# Reading an Antibody Interface on a Small Helical Domain

How does an antibody hold a small surface that is greasy in one place and charged in the next? The site studied here, on a bacterial HTH cro/C1-type domain-containing protein, poses that problem. Its helices and loops offer phenylalanine and leucine side chains, which favor contact away from water, alongside acidic residues and lysines, which favor partners of opposite charge. A binder has to satisfy both without crowding either.

Target sequence: MPFYSAFTASGYLINNLQSLLDQKDISSFGLSKLACLSPTTTRKICSDSSYIPSPDVLEKICLSLEVTPGDVLGIKSTMELTVAVGSGVFSG

The starting binder is an antibody Fv, a heavy-chain and a light-chain variable domain, each numbered sequentially from its own first residue.

Starting design: VH: QVQLLQSGAELVRPGSSVKISCKASGYTFTDDFMHWVKQRPGQGLEWIGQINPEKGRAHYNGNFRDKATLTADKSSSTAYMHLSSLTSEDSAVYFCARNNKETDAFDYWGQGTLVTVSA VL: DIQMTQSPASLSVSVGETVTITCRASENKPSYVIWYQQKQGKSPQLLVYATDLLADGVPSRFSGSGSGTQYSLKINSLQSEDFGSYYCQHRYLQPRTFGAGTKLEIK

Here is the predicted structure of the unmutated complex.
């Protein structure tokens, strides 16, 4: 039975908002006022890089900071080699 | 308590330069950006620029890009503004002010430094 | 750059009167306004931030309001210590533009 190998990418979305705000000299409180968001919402996004804002919140952030969604969001990824034999999958 | 203490008045000739200091105490100097503001006699306030004292990065009002240079010394908790190629238009009181990250406003100001440019 | 048109430039009023100072932003950007008080020969002091929040120690007779391009500072029942100059500051990305100021004088 021949071996097949393939790389399996996995990952999850992150937000880079705190880093972006530091570059622009804007606090999470300042952003809440510029984007018409609650201070609780902007603080949550800044303090938890795994938190992904909803599309409408993301739009408000991007418009107020003059950035794109790609500047705010990123992806943390891994690459795993998978070795399969017929009907089996090996990860590692 | 927060205090911003500026260097004393300067009387200088046209074409020269001056360096104004702003010594911070009562808070962690690198936590908040420092801003500089100009006030000419009988006129209002004009924003000059800001510096991130942790990273040393400054941003300027376009009117001051070729006039002012902002620096900060973390070890002495002191911000500096260097004004070059002085003219009578530069005669003013200059303030430093802390932008509080919790309010995003200038909550503490230095006492001001009078610069007089006289031929 | 956004400009702030502040009015009136000066105002002569009596103690006990109510005063309204306005600032108009030249563009409708996402923003808020900060108000400072400056007494003769002194540094500015923070009065109102985030358009309508009073700084610590500021009496409740002061209030800020506004949105879009129109912002106001109101002083109810003016006191003798309230005379001086008032400046609005527009907060957007940059620059941090100030209004030209309002001088509040005793009548």

Structures and outcomes alike are computed, not measured: the effect of each change is inferred from how a structure prediction model rates the interface.

In the starting model, heavy-chain Phe33 and Gln50 meet target Asp25, and heavy-chain Asp104 rests against target Gly30. Light-chain Tyr49 and Ala50 cover target Phe29, light-chain Tyr32 lies over target Lys33 and Leu34, and light-chain Tyr92 and Leu93 reach target Glu66. Each trial below alters the template, meaning the best design so far.

## The heavy-chain CDR-H3 tip and light-chain CDR-L2

Trial 1 makes the heavy-chain change p.Glu102Tyr. The variant is predicted to bind more weakly, so the template stays. Glu102, in CDR-H3, only grazes target Phe29, and the model cannot place Tyr102 reliably. The slight contact explains little; losing the negative charge may matter.

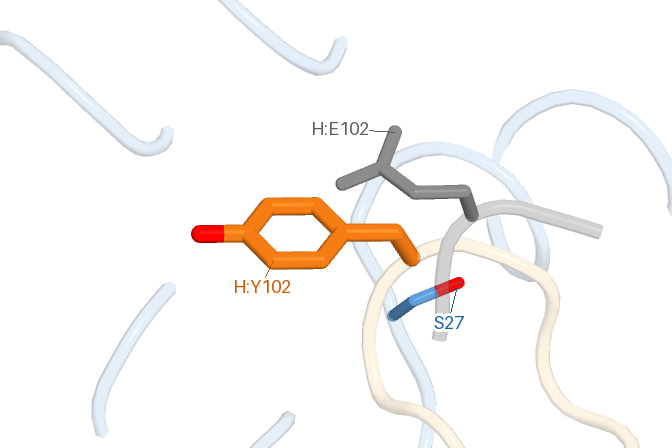
Heavy-chain p.Glu102Tyr beside target Ser27, with the old side chain in gray, the new one in orange and the target in blue. These views use one predicted model apiece and draw its polar contacts as dashes; some don't hold up in repeat predictions, and the text doesn't count them.

Trial 2 makes the light-chain change p.Leu53Met. Predicted affinity is about the same, and the template is kept. Leu53, in CDR-L2, lightly touches target Phe29; Met53 holds no lasting contact. Elsewhere, heavy-chain His35 gains a hydrogen bond to target Asp25. One uncharged, greasy side chain replaces another at the margin, which probably explains the small effect.

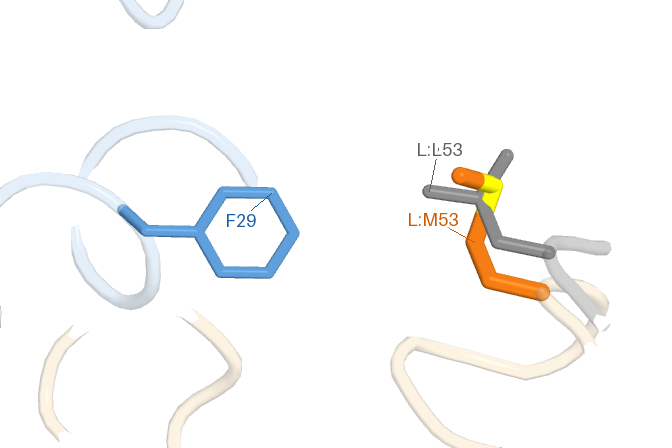
Light-chain p.Leu53Met near target Phe29.

Trial 3 returns to CDR-H3 with the heavy-chain change p.Glu102Ile. It brings a predicted loss of affinity, and the template is unchanged. As with tyrosine, the new side chain has no reliable modelled position, and the glancing contact with target Phe29 goes. Both replacements remove the negative charge, so that charge may be useful here, though no contact shows how.

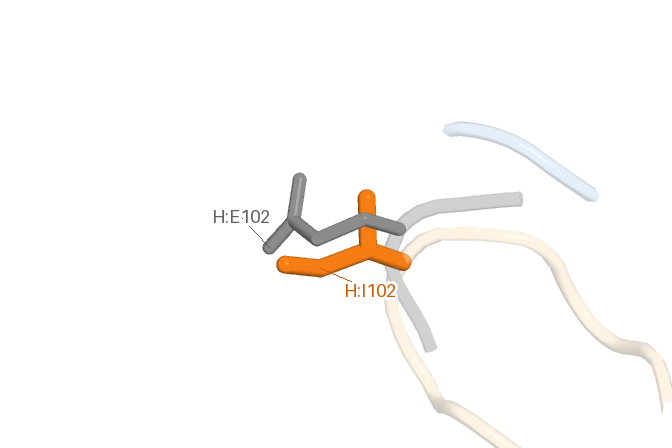
Heavy-chain p.Glu102Ile, with no target residue close enough to be drawn.

## The light-chain CDR-L3 loop

Trial 4 makes the light-chain change p.Tyr92Arg. The variant is predicted to bind more tightly and becomes the new template. Tyr92 makes a hydrogen bond to target Glu66; Arg92 rests against the same residue and forms a salt bridge with it. Heavy-chain His35 also gains a hydrogen bond to target Asp25. The likely reason is charge: a positive side chain now faces a negative one.

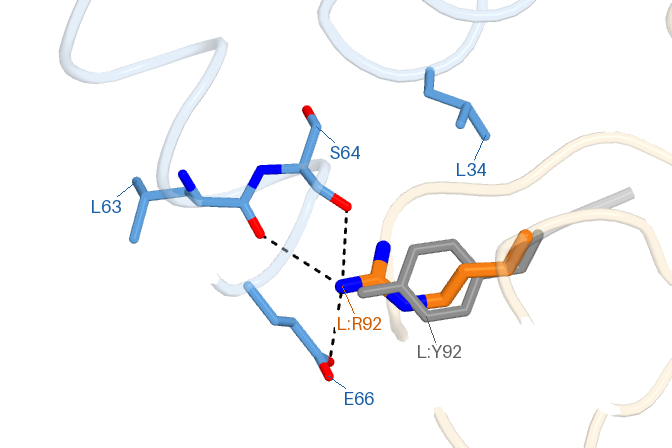
Light-chain p.Tyr92Arg among target Leu34, Leu63, Ser64 and Glu66.

Trial 5 makes the light-chain change p.Pro95Ile. Predicted affinity rises by a large margin, and this design becomes the template. Yet neither Pro95 nor Ile95 has a lasting contact with the target. The differences lie elsewhere: heavy-chain Asn52 now hydrogen-bonds to target Asp25 and rests against it, and heavy-chain Arg57 hydrogen-bonds to the backbone of target Asp22. In exchange, the His35 bond to Asp25, a salt bridge from light-chain Lys29 to target Glu66, and contact between light-chain Tyr32 and target Gly30 disappear. The effect seems indirect, and the contacts do not show how residue 95 causes it.

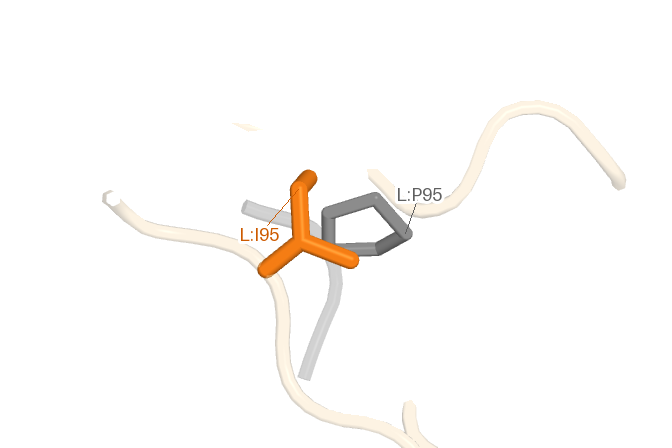
Light-chain p.Pro95Ile, with the old binder laid onto the new pose and no target residue close enough to be drawn.

Trial 6 combines two light-chain changes, p.Arg92His and p.Leu93His. The pair is predicted to bind far more weakly, and the template stands. At position 92, a salt bridge with target Glu66 becomes a hydrogen bond. At position 93, leucine touches target Leu65 and Glu66, whereas histidine bonds to and touches only Glu66. Light-chain Arg91 and Tyr32 gain contacts, but heavy-chain Asn52 loses both of its contacts with target Asp25, and Arg57 no longer rests against target Gln23. Giving up a salt bridge and a greasy contact together plausibly costs affinity, but the trial cannot divide the blame.

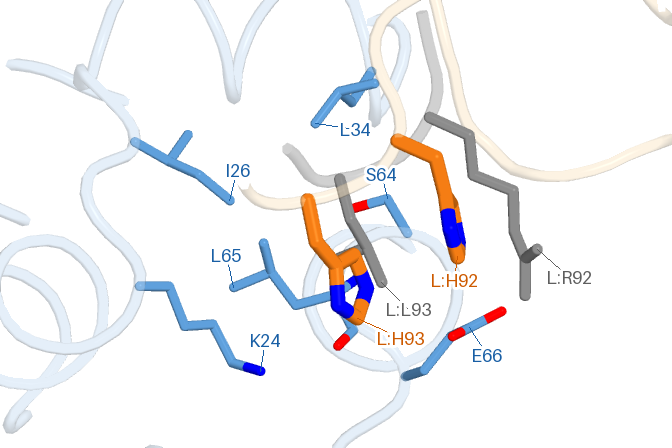
Light-chain p.Arg92His and p.Leu93His among target Lys24, Ile26, Leu34, Ser64, Leu65 and Glu66.

## Heavy-chain CDR-H2 with light-chain CDR-L3

Trial 7 pairs the heavy-chain change p.Arg57Ile with the light-chain change p.Leu93Ile. The result is a predicted loss, and the template remains. In the template, the Arg57 side chain hydrogen-bonds to the backbone of target Asp22 and Gln23, touches Gln23, and forms a salt bridge with Asp25. Ile57 keeps none of this. Ile93, by contrast, retains leucine's contacts with target Leu65 and Glu66 and adds Lys24. Heavy-chain Asn52 and His59 also lose hydrogen bonds to Asp25. The contacts point toward position 57, where isoleucine has no charge to offer, but the two changes are not separated.

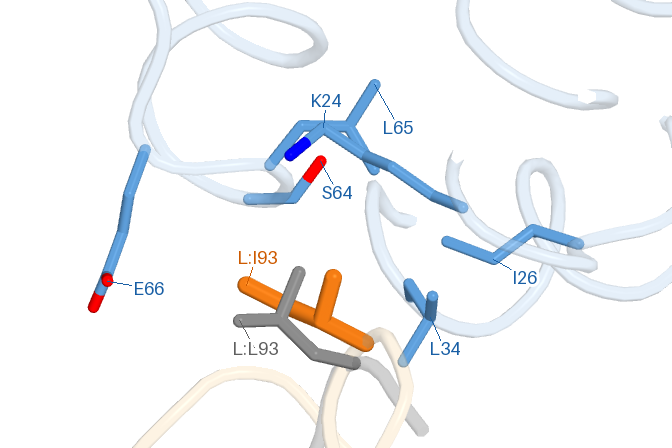
Light-chain p.Leu93Ile among target Lys24, Ile26, Leu34, Ser64, Leu65 and Glu66.

## Light-chain CDR-L1 and the heavy-chain CDR-H3 loop

Trial 8 makes the light-chain change p.Ser31Asp. It is predicted to bind more weakly, leaving the template in place. An acid near target Lys33 sounds attractive, yet Asp31 only skims Lys33 and Leu34, just as Ser31 does, and no salt bridge appears. Light-chain Pro30 loses its contact with target Ser64, while heavy-chain Asp104 trades hydrogen bonds to target Ser27 and the Gly30 backbone for contact with Phe29. These mixed shifts do not settle the cause.

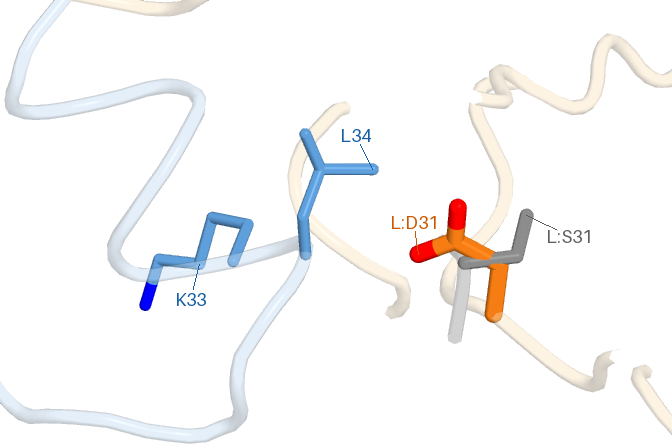
Light-chain p.Ser31Asp near target Lys33 and Leu34.

Trial 9 makes the heavy-chain change p.Lys101Thr. Predicted affinity falls, and the template is retained. Both residues touch target Ser27 and hydrogen-bond to it through their own backbone, so the listed contacts do not explain the loss. Threonine is shorter and lacks lysine's positive charge, which may matter near an acidic patch.

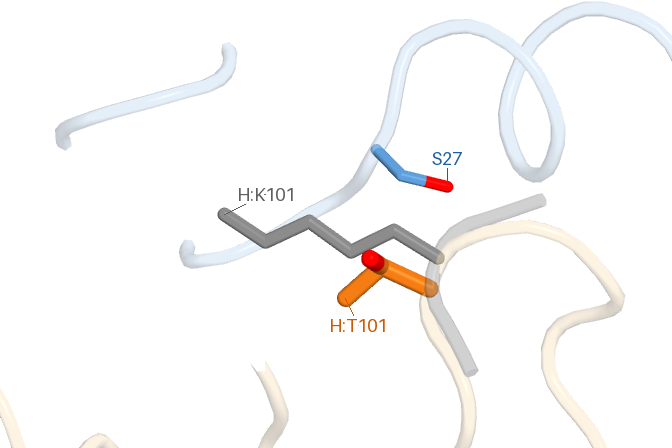
Heavy-chain p.Lys101Thr beside target Ser27.

Trial 10 combines the light-chain changes p.Pro30Val and p.Arg92Met. Predicted affinity is essentially unchanged, and the template is not replaced. Val30 loses contact with target Ser64, and Met92, being uncharged, loses the salt bridge with target Glu66. Meanwhile, the light-chain Ser31 side chain gains hydrogen bonds to the backbone of target Lys33 and Leu34, and heavy-chain Asp104 again exchanges its hydrogen bonds for contact with Phe29. Gains may offset losses. The result also warns against treating the Glu66 salt bridge as indispensable.

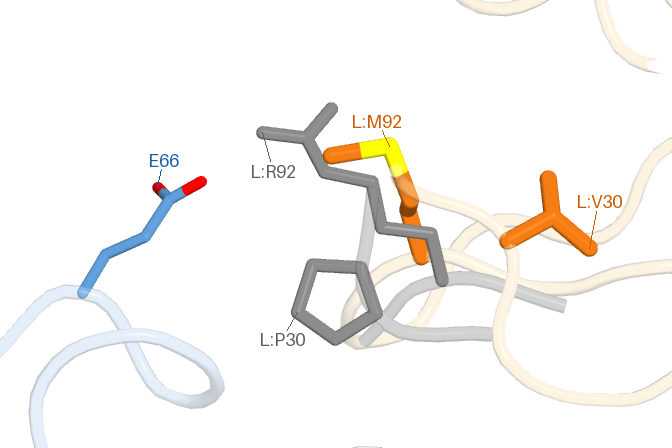
Light-chain p.Pro30Val and p.Arg92Met near target Glu66, with the old binder laid onto the new pose.

Trial 11 combines the heavy-chain changes p.Thr103Arg and p.Phe106Leu. The pair is predicted to bind more tightly and becomes the template. The contacts offer no clear reason: residue 103 grazes target Phe29 before and after, residue 106 has no lasting target contact in either form, and Asp104 loses its hydrogen bonds to target Ser27 and the Gly30 backbone. The gain belongs to the pair, since neither change is tested alone.

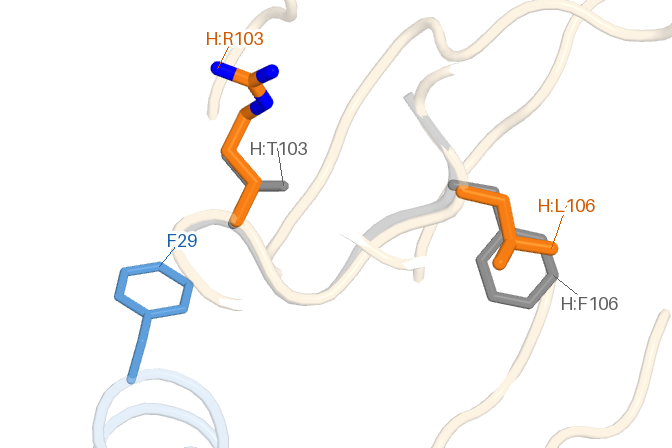
Heavy-chain p.Thr103Arg and p.Phe106Leu near target Phe29.

## Heavy-chain CDR-H2 and light-chain CDR-L2

Trial 12 makes the heavy-chain change p.Arg57Lys. This variant is predicted to bind far more weakly, and the template holds. Lysine keeps the positive charge, yet it makes none of arginine's contacts with target Asp22, Gln23 and Asp25. Heavy-chain Asn52 also loses its contacts with Asp25, and His59 no longer rests against it. Charge alone is apparently not enough; arginine's larger group, able to form several hydrogen bonds, seems to suit this spot.

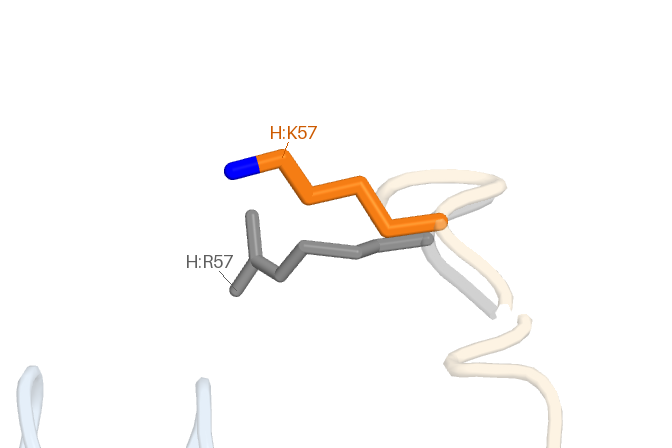
Heavy-chain p.Arg57Lys, with the old binder laid onto the new pose and no target residue close enough to be drawn.

Trial 13 makes the light-chain change p.Leu53Gly. The prediction barely distinguishes it from the template, which is kept. Glycine has no side chain to touch target Phe29, so the light contact from Leu53 disappears. Like methionine before it, this suggests that the side chain at position 53 contributes little.

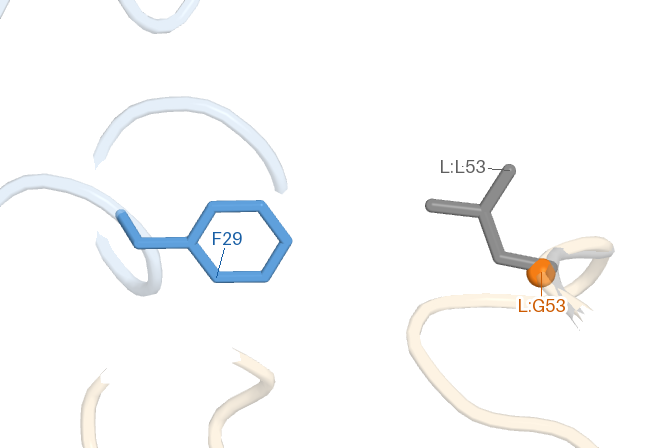
Light-chain p.Leu53Gly near target Phe29.

Trial 14 pairs the heavy-chain change p.Glu102Leu with the light-chain change p.Ala50Gln. A large predicted loss follows, and the template stays. Ala50 sits against target Phe29 and Lys33, while Glu102 merely grazes Phe29. Neither replacement has a trustworthy modelled position. Glutamine is bulkier and more polar than alanine, which may suit the surface beside Phe29 poorly, but the loss cannot be assigned to one change.

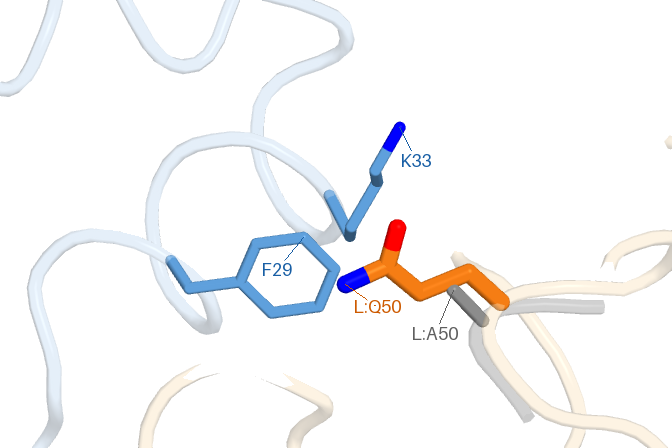
Light-chain p.Ala50Gln near target Phe29 and Lys33, with the variant laid onto the earlier design's pose.

## The light-chain CDR-L1 loop

Trial 15 makes the light-chain change p.Tyr32Phe. The variant is predicted to bind more weakly, and the template is untouched. Phe32 keeps tyrosine's contacts with target Lys33 and Leu34 and even adds Gly30. What it lacks is the polar hydroxyl, which may therefore help, although no hydrogen bond from it appears in the model.

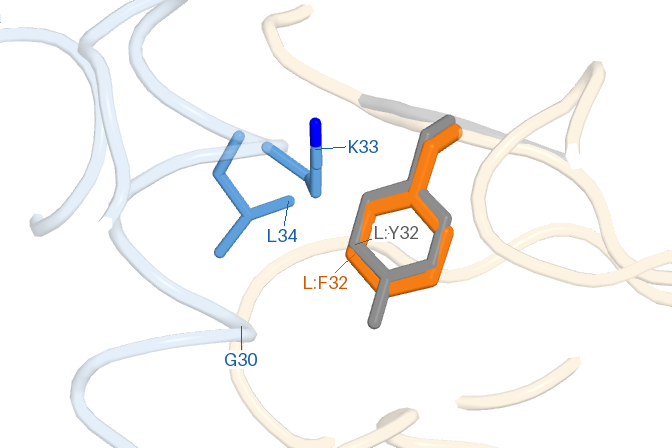
Light-chain p.Tyr32Phe against target Gly30, Lys33 and Leu34.

Trial 16 tries the light-chain change p.Tyr32Met at the same position. Again there is a predicted loss, and the template carries on. Met32 also touches target Gly30, Lys33 and Leu34. It too lacks the hydroxyl, in keeping with the previous inference, and more contacts again fail to mean tighter predicted binding.

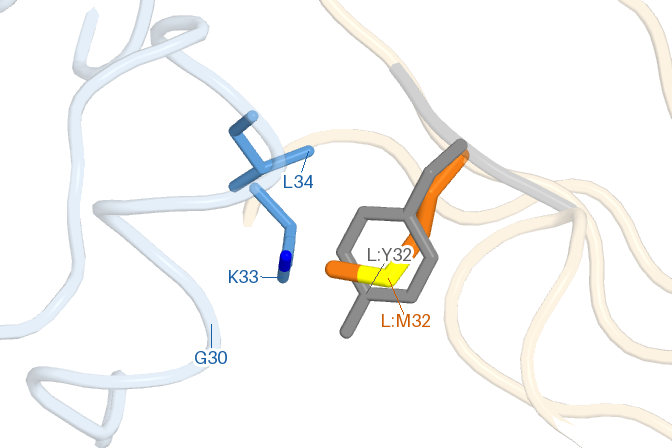
Light-chain p.Tyr32Met against target Gly30, Lys33 and Leu34.

Trial 17 makes the light-chain change p.Ser31Ile. Predicted affinity drops, and the template is not updated. Ser31 brushes target Lys33 and Leu34; Ile31 reaches only Leu34, and only lightly. Aspartate and isoleucine are both larger than serine, so a small side chain may fit better here.

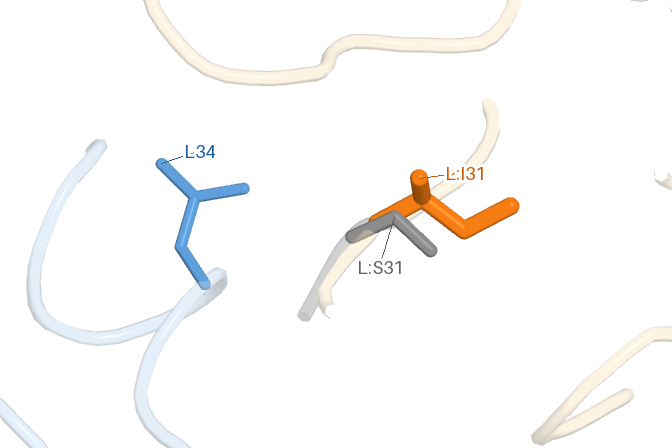
Light-chain p.Ser31Ile near target Leu34.

## The whole interface

The best design overall is the one from trial 11. It carries light-chain p.Tyr92Arg and p.Pro95Ile with heavy-chain p.Thr103Arg and p.Phe106Leu, and it is predicted to bind far more tightly than the start. The model is moderately confident in this interface; whether the design binds in reality is unknown.

Final design: VH: QVQLLQSGAELVRPGSSVKISCKASGYTFTDDFMHWVKQRPGQGLEWIGQINPEKGRAHYNGNFRDKATLTADKSSSTAYMHLSSLTSEDSAVYFCARNNKERDALDYWGQGTLVTVSA VL: DIQMTQSPASLSVSVGETVTITCRASENKPSYVIWYQQKQGKSPQLLVYATDLLADGVPSRFSGSGSGTQYSLKINSLQSEDFGSYYCQHRRLQIRTFGAGTKLEIK

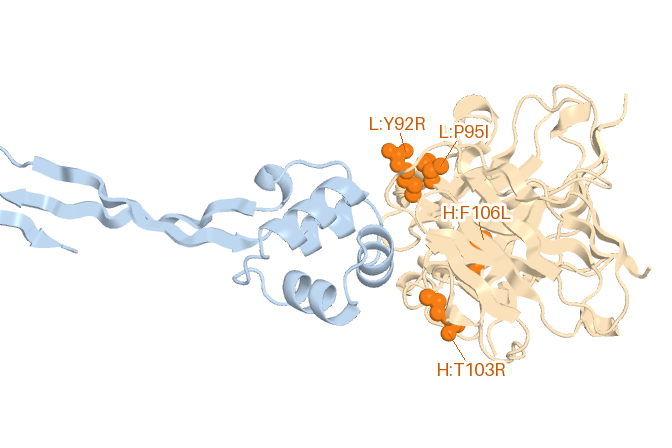
The whole final complex, with the target in pale blue, the binder in pale orange and the side chains that differ from the start as orange spheres.

What does this target want from a binder? Around target Asp22, Gln23 and Asp25, the predictions favor arginine at heavy-chain position 57, supported by Asn52 and His59. Lysine there fares far worse, and isoleucine, tested with a second change, also loses. Around target Phe29, they suggest a small, greasy residue at light-chain position 50, though glutamine was tried only in company; position 53 tolerates change. Over target Lys33 and Leu34, tyrosine is favored at light-chain position 32 and small serine at position 31.

Near target Glu66, a positive side chain at light-chain position 92 helps when introduced alone, but trial 10 shows that its loss can be offset. Leucine at position 93 covers target Leu65, and replacing it with polar histidine is risky, with the caveat that position 92 changed too. In CDR-H3, the predictions favor keeping Glu102 and Lys101, for reasons the contacts leave open. Finally, residues without target contacts deserve attention: isoleucine at light-chain position 95 brings a large predicted gain without touching the target at all.